The target is a luciferase domain-containing protein from Halobacteria.

Target sequence: MVTTNSTSATDRGWIVETVSEWPGVETGPHRFGATEFTIDGREIGHIHGGRTLDINFPKQMKERLIADERTGEHRFAGGGWTTYRIESLEDVDHALRLCRLSYLYALLTRRRRPTGSTILAELDLDAELDRLDLDPDLRAMFERMRR

Starting antibody Fv, with its heavy (H:) and light (L:) chains each numbered sequentially: VH: QVQLVQSGAEVKKPGSSVKVSCKASGGFSSNYTIGWVRQAPGQGLEWVGSVVPFFGVTNYARKFQGRVTITADKSSNIAYMELTSLRFEDTAVYYCARALLPFGPPLKSSSRDDDYVWGQGTTVTVSS VL: QSALTQPPSASGSPGQSVTISCTGTYNNIGGYALVSWYQQHAGKVPKLMIFENRYRPSGVPDRFSGSKSGNTASLTVSGLQAEDEADYYCSSQVNNLGPWVFGGGTKLTVL

Here is the predicted structure of the unmutated complex.
């Protein structure tokens, strides 16, 4: 059904180019040759060699996502860090969902700062959350942050 | 207001090729994919393949693998679908359609009418 | 594997409500799939009625509504009118590059 490569340097470039276009996202080097994504001082995550995505979530969200098998435990880091392995084109799509979830959370934590307030004012957050297919508890977490 | 304008009807012989064009008035961006869907007479809708014009990445339905090539020219804002080795059963109306990529740049609080747009269709008739 | 299943036909009288189902799997409906509904009158291009599961484009009456529950998406047409007589197709998209998956279509007759 698919003729494109399932994983490759091109797949890494796709994720990096896509996430780097999101308003407020800055990219930079991360150790071991990875690319790091940040917004207003908060790290969303970083990607190694196009195959390993490390993504930062609040602890409660991390625990729910791991329990739902949407991402995995980080081998070395604690806190809200998770690891997702990218092996197929479907995995690239899911990696982008995880990045978007971390990004939207980061924006909401900055909702009273100039960067966060400006981006959120232009963003259709309801449509964004609908597209992430969040379970009710995760969705409620975002709704509480909106006030 | 985005429109997708397709090339005109084609009558082709079996074994030949057809190349249908689809011009996007709003241009191409990293937000959108262009998909090709066909409908044979009296039949339902069938996906042929897609391209993300900004990146040039394609995906084809298995049924068309090896016979279809989908391309996009960012400078002219035209996407193309070429189908080779035409058969009688390839007679159909071929539509291009744009759809929002699930996770391109975040959605803005503005009209969503331009996020999902279909072209007018191109009738391709394969006859001897 | 998994296709989207629609009833081949549905009917109702003017003013009634009709619901057309679109049943798939978790991967193509129940999860984070983006379901669309298209209306097609005979000889015409498909018209988008619902996108991203429940949203209506401008110009589509609010008597058309979309939802999904479990592995079934639904299009409900309330206050049925003669011009609603058409073929209706559901579709889903999960991945950036497709596949775009379509139901077989439902012929809606207004009695």
């Amino acid at each position: 059904m698919v003729t494109t490569n399932s994983t490759s340097a091109t797949d890494r470039g796709w994720i990096v180019e896509t996430v780097s276009e999101w308003p407020g996202v800055e990219t930079g080097p991360h150790r071991f040759g990875a690319t790091e994504f940040t917004i207003d001082g908060r790290e969303i995550g970083h990607i190694h060699g196009g195959r390993t995505l490390d993504i930062n979530f609040p602890k409660q969200m991390k625990e729910r996502l791991i329990a739902d098998e949407r991402t995995g435990e980080h081998r070395f880091a604690g806190g809200g860090w998770t690891t997702y392995r990218i092996e197929s084109l479907e995995d690239v799509d899911h990696a982008l969902r995880l990045c978007r979830l971390s990004y939207l959370y980061a924006l909401l934590t900055r909702r009273r700062r100039p960067t966060g307030s400006t981006i959120l004012a232009e963003l259709d957050l309801d449509a964004e959350l609908d597209r992430l297919d969040l379970d009710p508890d995760l969705r409620a977490m975002f709704e509480r942050m909106r006030r | 207001q985005v429109q997708l304008v397709q090339s005109g009807a084609e009558v082709k012989k079996p074994g030949s090729s057809v190349k249908v064009s689809c011009k996007a008035s709003g241009g191409f961006s990293s937000n959108y994919t262009i998909g090709w869907v066909r409908q044979a007479p009296g039949q339902g809708l069938e996906w042929v393949g897609s391209v993300v014009p900004f990146f040039g990445v394609t995906n084809y339905a298995r049924k068309f693998q090896g016979r279809v090539t989908i391309t996009a020219d960012k400078s002219s804002n035209i996407a193309y679908m070429e189908l080779t080795s035409l058969r009688f059963e390839d007679t159909a109306v071929y539509y291009c359609a744009r759809a929002l990529l699930p996770f391109g740049p975040p959605l803005k609080s503005s009209s969503r009418d331009d996020d999902y747009v279909w072209g007018q269709g191109t009738t391709v008739t394969v006859s001897s | 594997q998994s296709a989207l299943t629609q009833p081949p036909s549905a009917s109702g009288s003017p003013g009634q409500s009709v619901t057309i189902s679109c049943t798939g799997t978790y991967n193509n409906i129940g999860g984070y799939a983006l379901v669309s509904w298209y209306q097609q009158h005979a000889g015409k291009v498909p018209k988008l009625m619902i996108f991203e599961n429940r949203y209506r484009p401008s110009g589509v009456p609010d008597r058309f509504s979309g939802s999904k529950s479990g592995n079934t998406a639904s299009l409900t047409v309330s206050g049925l009118q003669a011009e609603d007589e058409a073929d209706y197709y559901c579709s889903s998209q999960v991945n950036n590059l497709g596949p775009w998956v379509f139901g077989g279509g439902t012929k809606l007759t207004v009695l």

Nothing here was measured: all structures and binding effects are computed predictions.

## Variant 1: two heavy-chain asparagines

What does H:N31S/H:N59H do to the starting design? It is predicted to improve binding and becomes the current lead. Position H:31, in CDR-H1, makes no lasting contact with either side chain. In CDR-H2, H:Asn59 grazes the target's Val2 and Thr3 (unprefixed residues are always the target's), while the histidine has no steady partner. The gains appear elsewhere, as H:Phe54 settles against Glu17 and H:Phe103 against Arg131. Any benefit seems indirect and cannot be assigned to one replacement.

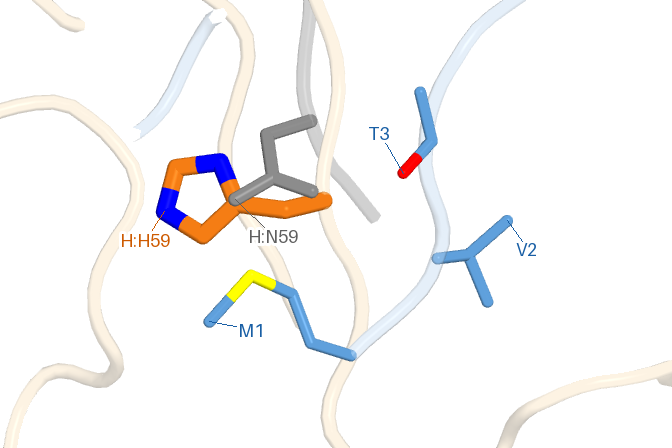
H:N59H beside Met1, Val2 and Thr3, with the old side chain gray, the new one orange and target residues blue. In every panel, a dashed line is a polar contact in that particular model; the description keeps to bonds found in a majority of the models.

## Variant 2: aliphatic replacements

How does H:F55I/L:V94L compare with the current lead? It is predicted to bind worse. H:Phe55 in CDR-H2 rests against Thr10 and Trp14; isoleucine keeps Trp14 but trades Thr10 for Glu17. In CDR-L3, the backbone hydrogen bond from L:94 to Arg97 disappears. H:Val52 also leaves Trp14 and H:Phe54 leaves Glu17, despite some new CDR-H3 contacts. An aromatic ring may suit the tryptophan better, but either replacement could be responsible.

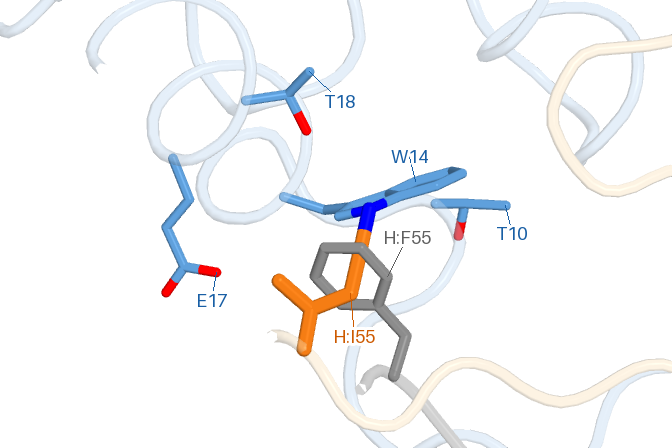
H:F55I with Thr10, Trp14, Glu17 and Thr18.

## Variant 3: arginine in CDR-H3

What follows from H:L107R? It is expected to reduce affinity sharply. H:Leu107 lies against Ala127, Glu128 and Arg131, and its backbone hydrogen-bonds to Asp124 and Glu128. With arginine, the complex cannot be modelled reliably. Nearby acids might seem to invite a positive charge, but this site probably needs a compact nonpolar group, and Arg131 could repel a second arginine.

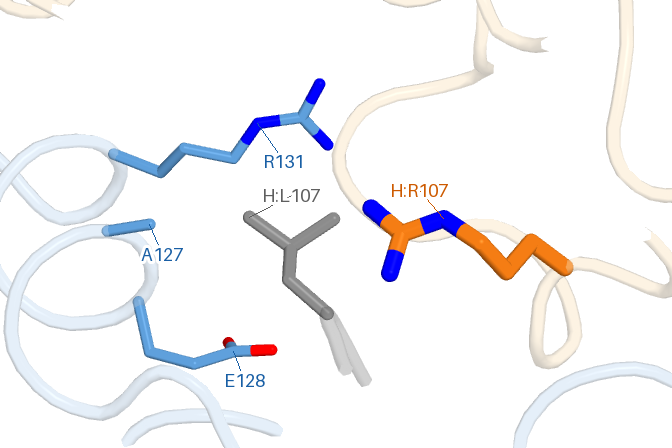
H:L107R, laid onto the earlier pose, with Ala127, Glu128 and Arg131.

## Variant 4: histidine in CDR-H3

And H:S109H, two residues along? The calculation disfavors it. H:Ser109 forms a backbone-to-backbone hydrogen bond with Glu122, whereas histidine holds no steady contact. Neighboring H:Lys108 moves against Glu122 and Leu123, but H:Phe103 loses Arg131, and CDR-H2 loses contacts with Trp14 and Glu17. A small side chain may be what lets the two backbones meet.

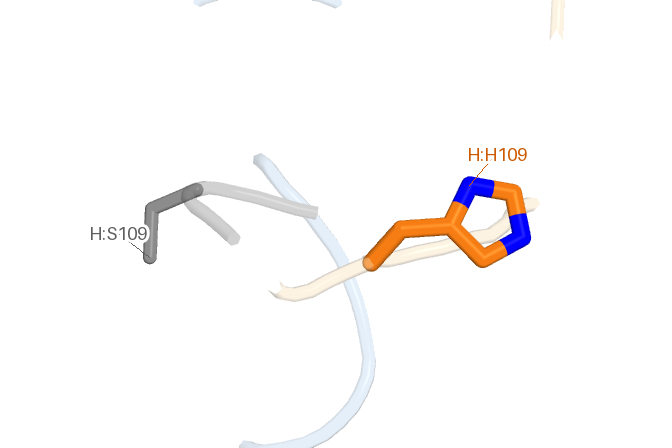
H:S109H, with the old binder laid onto the new pose and no target residue near enough to draw.

## Variant 5: aspartate in CDR-H3

What is the effect of H:L100D? Binding is predicted to be severely impaired. H:Leu100 leans on Arg131, so an aspartate might be expected to form a salt bridge, yet no dependable binding arrangement emerges. Arginine has a hydrocarbon stem as well as a charged tip. Leucine may cover that stem or support the loop, jobs a short, charged residue does poorly.

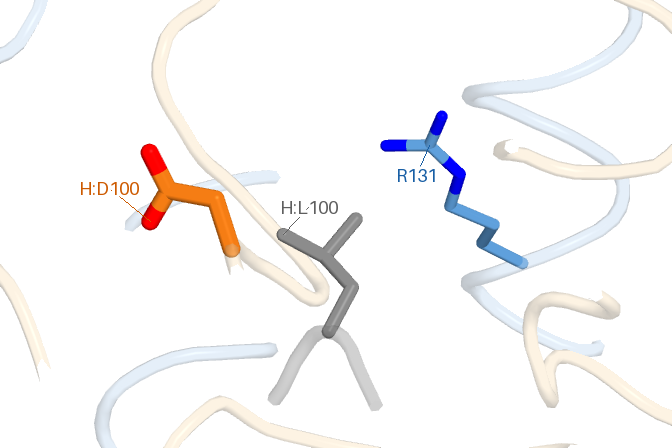
H:L100D beside Arg131.

## Variant 6: larger CDR-H2 residues

Does H:V52L/H:F54Y change anything? Predicted binding stays about the same, and the current lead is kept. Leucine at H:52 meets Trp14 just as valine does. Tyrosine at H:54 gives up the phenylalanine's contact with Glu17, and H:Val57 slips off Trp14, while the H:Pro105 backbone gains a hydrogen bond to Arg100. This patch appears to tolerate modest enlargement without rewarding it.

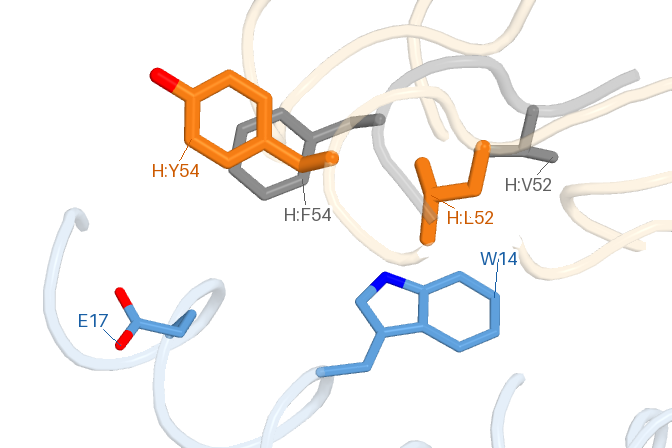
H:V52L/H:F54Y with Trp14 and Glu17.

## Variant 7: moving the aromatics

How does H:F55L/H:F103Y/H:P106Y fare? It is predicted to bind far worse, with no trustworthy pose. Besides the H:Phe55 contacts with Thr10 and Trp14, it alters two central CDR-H3 residues. H:Phe103 nestles among Leu96, Arg97, Arg100, Arg131 and Leu132, and H:Pro106 among Trp22, Pro23, Arg100, Tyr103 and Leu123. An added hydroxyl may not fit the first site, and tyrosine may crowd the second while removing proline's rigidity. The three effects cannot be separated.

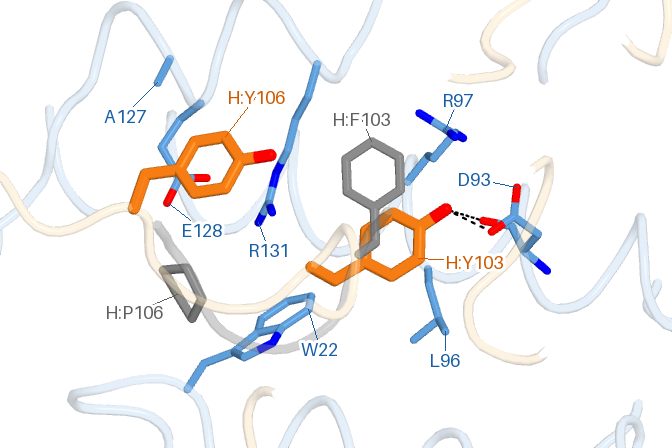
H:F103Y/H:P106Y with target residues including Trp22, Leu96, Arg97 and Arg131.

## Variant 8: serine and arginine in CDR-H3

What about H:G104S/H:S109R? The pair is expected to hurt. The H:Gly104 backbone hydrogen-bonds to Trp22 and Arg100, and that of H:Ser109 to Glu122; neither new residue keeps a steady contact. Between them, H:Pro106 loses Trp22, Arg100 and Tyr103. Glycine may permit a turn that serine resists, although a bulky residue at H:109 is already disfavored in variant 4 and could account for the decline.

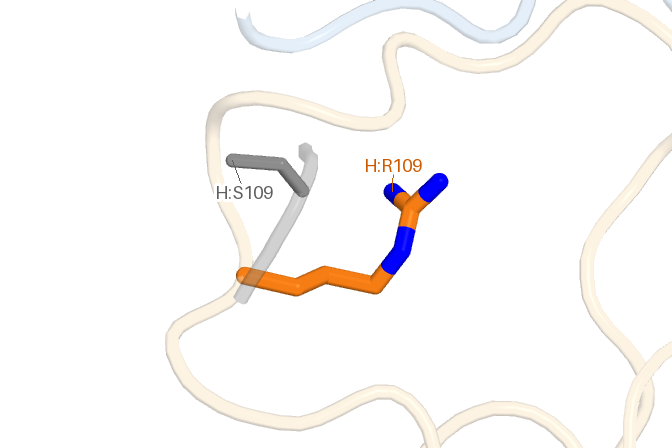
H:S109R, with the old binder laid onto the new pose and no target residue within drawing range.

## Variant 9: serine and glutamate in CDR-H3

Where does H:G104S/H:P106E lead? It is strongly disfavored by the calculation, which cannot place the antibody with confidence. Both the glycine's hydrogen bonds and the proline's fit against Trp22, Pro23, Tyr103 and Leu123 are at stake. Those surroundings are largely nonpolar and plausibly unsuited to glutamate, even with Arg100 close by. Neither replacement is tested alone, so that remains an inference.

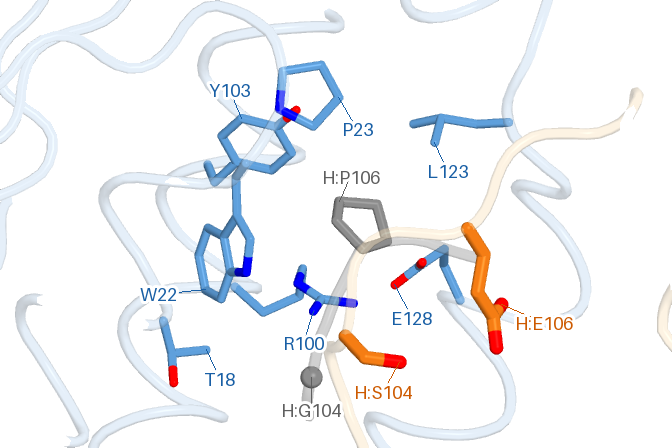
H:G104S/H:P106E, laid onto the earlier pose, with target residues including Trp22, Pro23, Arg100, Tyr103 and Leu123.

## Variant 10: glutamine in CDR-L1

Does L:Y32Q make a difference? Expected affinity is essentially unchanged, so the current lead stands. Like tyrosine, glutamine lies against Arg97 and Asp133, and its amide adds a hydrogen bond to Arg97. Meanwhile, L:Asn96 loses its hydrogen bonds to Asp93. Gain and loss may cancel, and an aromatic ring seems dispensable here.

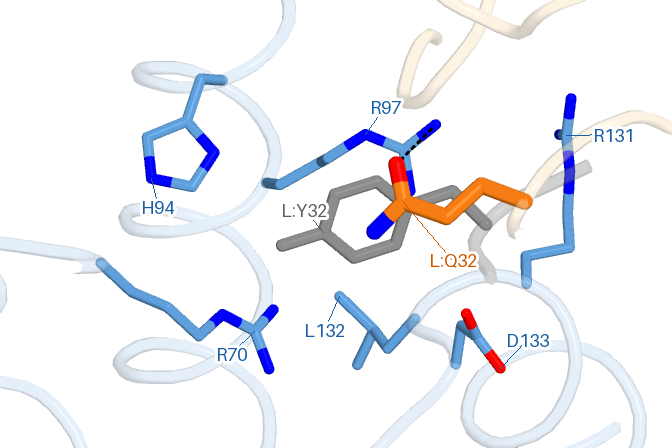
L:Y32Q with target residues including Arg97, Arg131, Leu132 and Asp133.

## Variant 11: aspartate in CDR-H2

What does H:G56D bring? It is expected to enhance affinity, and this variant becomes the current lead. The glycine has no lasting target contact, while aspartate just reaches Arg12. Attraction between opposite charges is a reasonable explanation, though the contact is faint and no salt bridge is seen.

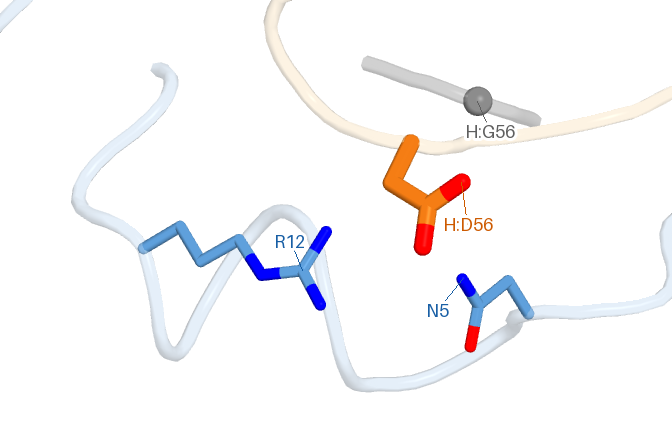
H:G56D with Asn5 and Arg12.

## Variant 12: replacements in both chains

How does the new lead respond to H:H59N/L:G31K/L:Y55T? The combination is predicted to bind better and is carried forward. H:His59 by now touches Val2; the restored asparagine keeps that contact and hydrogen-bonds to the Thr3 backbone. In CDR-L1, L:Gly31 only brushes Asp130, whereas lysine lies against Asp133, a plausible charge match. In CDR-L2, threonine surrenders the packing and hydrogen bond between L:Tyr55 and Asp124, and elsewhere L:Leu97 leaves Trp14. The gains apparently outweigh the losses, but no single replacement can claim the credit.

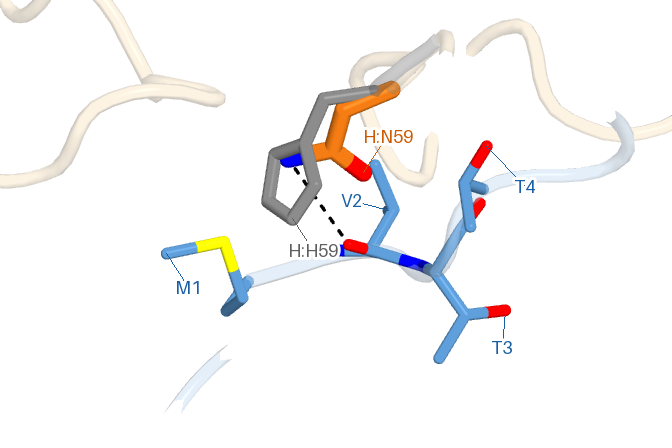
H:H59N with Met1, Val2, Thr3 and Thr4.

## Variant 13: two lysines

What happens with H:S31K/L:L97K? It is predicted to impair binding. Lysine at H:31 only skims Glu21, as serine does. In CDR-L3, L:Leu97 sits against Leu89, while lysine merely grazes Leu89 and Asp93. Elsewhere, L:Tyr32 gains a hydrogen bond to Arg97 but loses Leu132, and H:Asn59 loses Val2. Neither lysine forms a salt bridge, so nonpolar packing may have been traded for little.

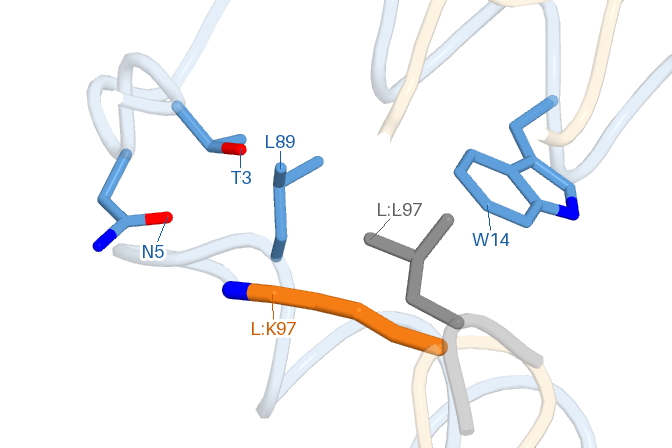
L:L97K with Thr3, Asn5, Trp14 and Leu89.

## Variant 14: isoleucine and arginine in CDR-H3

How does H:L101I/H:L107R turn out? It is expected to hurt greatly. Isoleucine at H:101 meets Trp14 more fully than leucine does, but H:Arg107 retains none of the contacts with Asp124, Ala127, Glu128 and Arg131. The antibody shifts on the target, and CDR-H2 loses contacts with Val2, Trp14 and Glu17. Since H:L107R alone is strongly disfavored in variant 3, it is the likely cause.

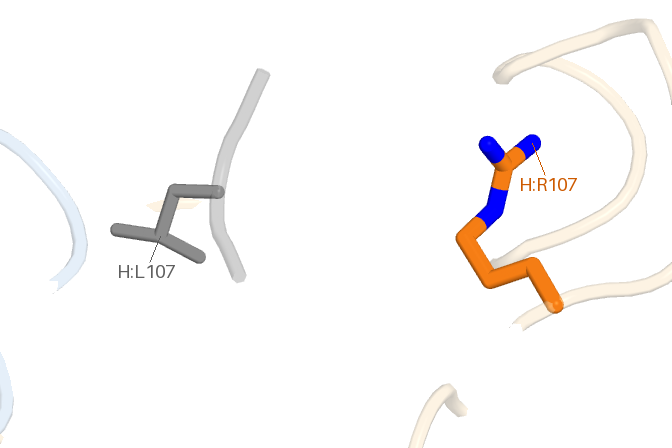
H:L107R, with the old binder laid onto the new pose and no target residue close enough to show.

## What the predictions favor

The best design overall is variant 12, which differs from the start by H:N31S/H:G56D/L:G31K/L:Y55T. It is predicted to bind far better than the starting antibody, with a confidently modelled interface.

Final sequence: VH: QVQLVQSGAEVKKPGSSVKVSCKASGGFSSSYTIGWVRQAPGQGLEWVGSVVPFFDVTNYARKFQGRVTITADKSSNIAYMELTSLRFEDTAVYYCARALLPFGPPLKSSSRDDDYVWGQGTTVTVSS VL: QSALTQPPSASGSPGQSVTISCTGTYNNIGKYALVSWYQQHAGKVPKLMIFENRTRPSGVPDRFSGSKSGNTASLTVSGLQAEDEADYYCSSQVNNLGPWVFGGGTKLTVL

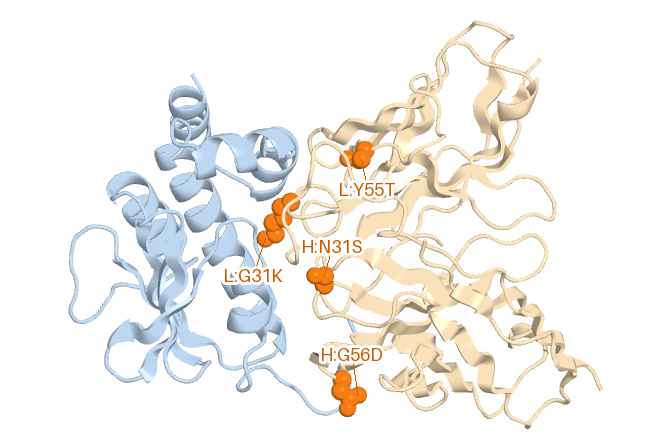
The whole final complex, with the target pale blue, the binder pale orange and side chains that differ from the start as orange spheres.

The predictions favor leaving the core of CDR-H3 intact. The clearest preferences, from single replacements, are for leucine at H:100 and H:107 around Arg131 and a small serine at H:109 beside Glu122. Combined replacements also argue, less directly, for keeping H:Phe103 between Arg97 and Leu132, H:Gly104 for backbone bonding, and H:Pro106 against Trp22 and Tyr103.

Around that core, the favored design covers Trp14 with nonpolar CDR-H2 residues, meets Leu89 with L:Leu97 and hydrogen-bonds to Asp93 through L:Asn96. The predicted gains come at the margins: an acid at H:56 near Arg12 and, as part of a combination, H:Asn59 beside Thr3 and L:Lys31 beside Asp133. The calculations advise against added bulk at H:109 and against putting a charge in place of a well-packed leucine, even when an opposite charge lies nearby.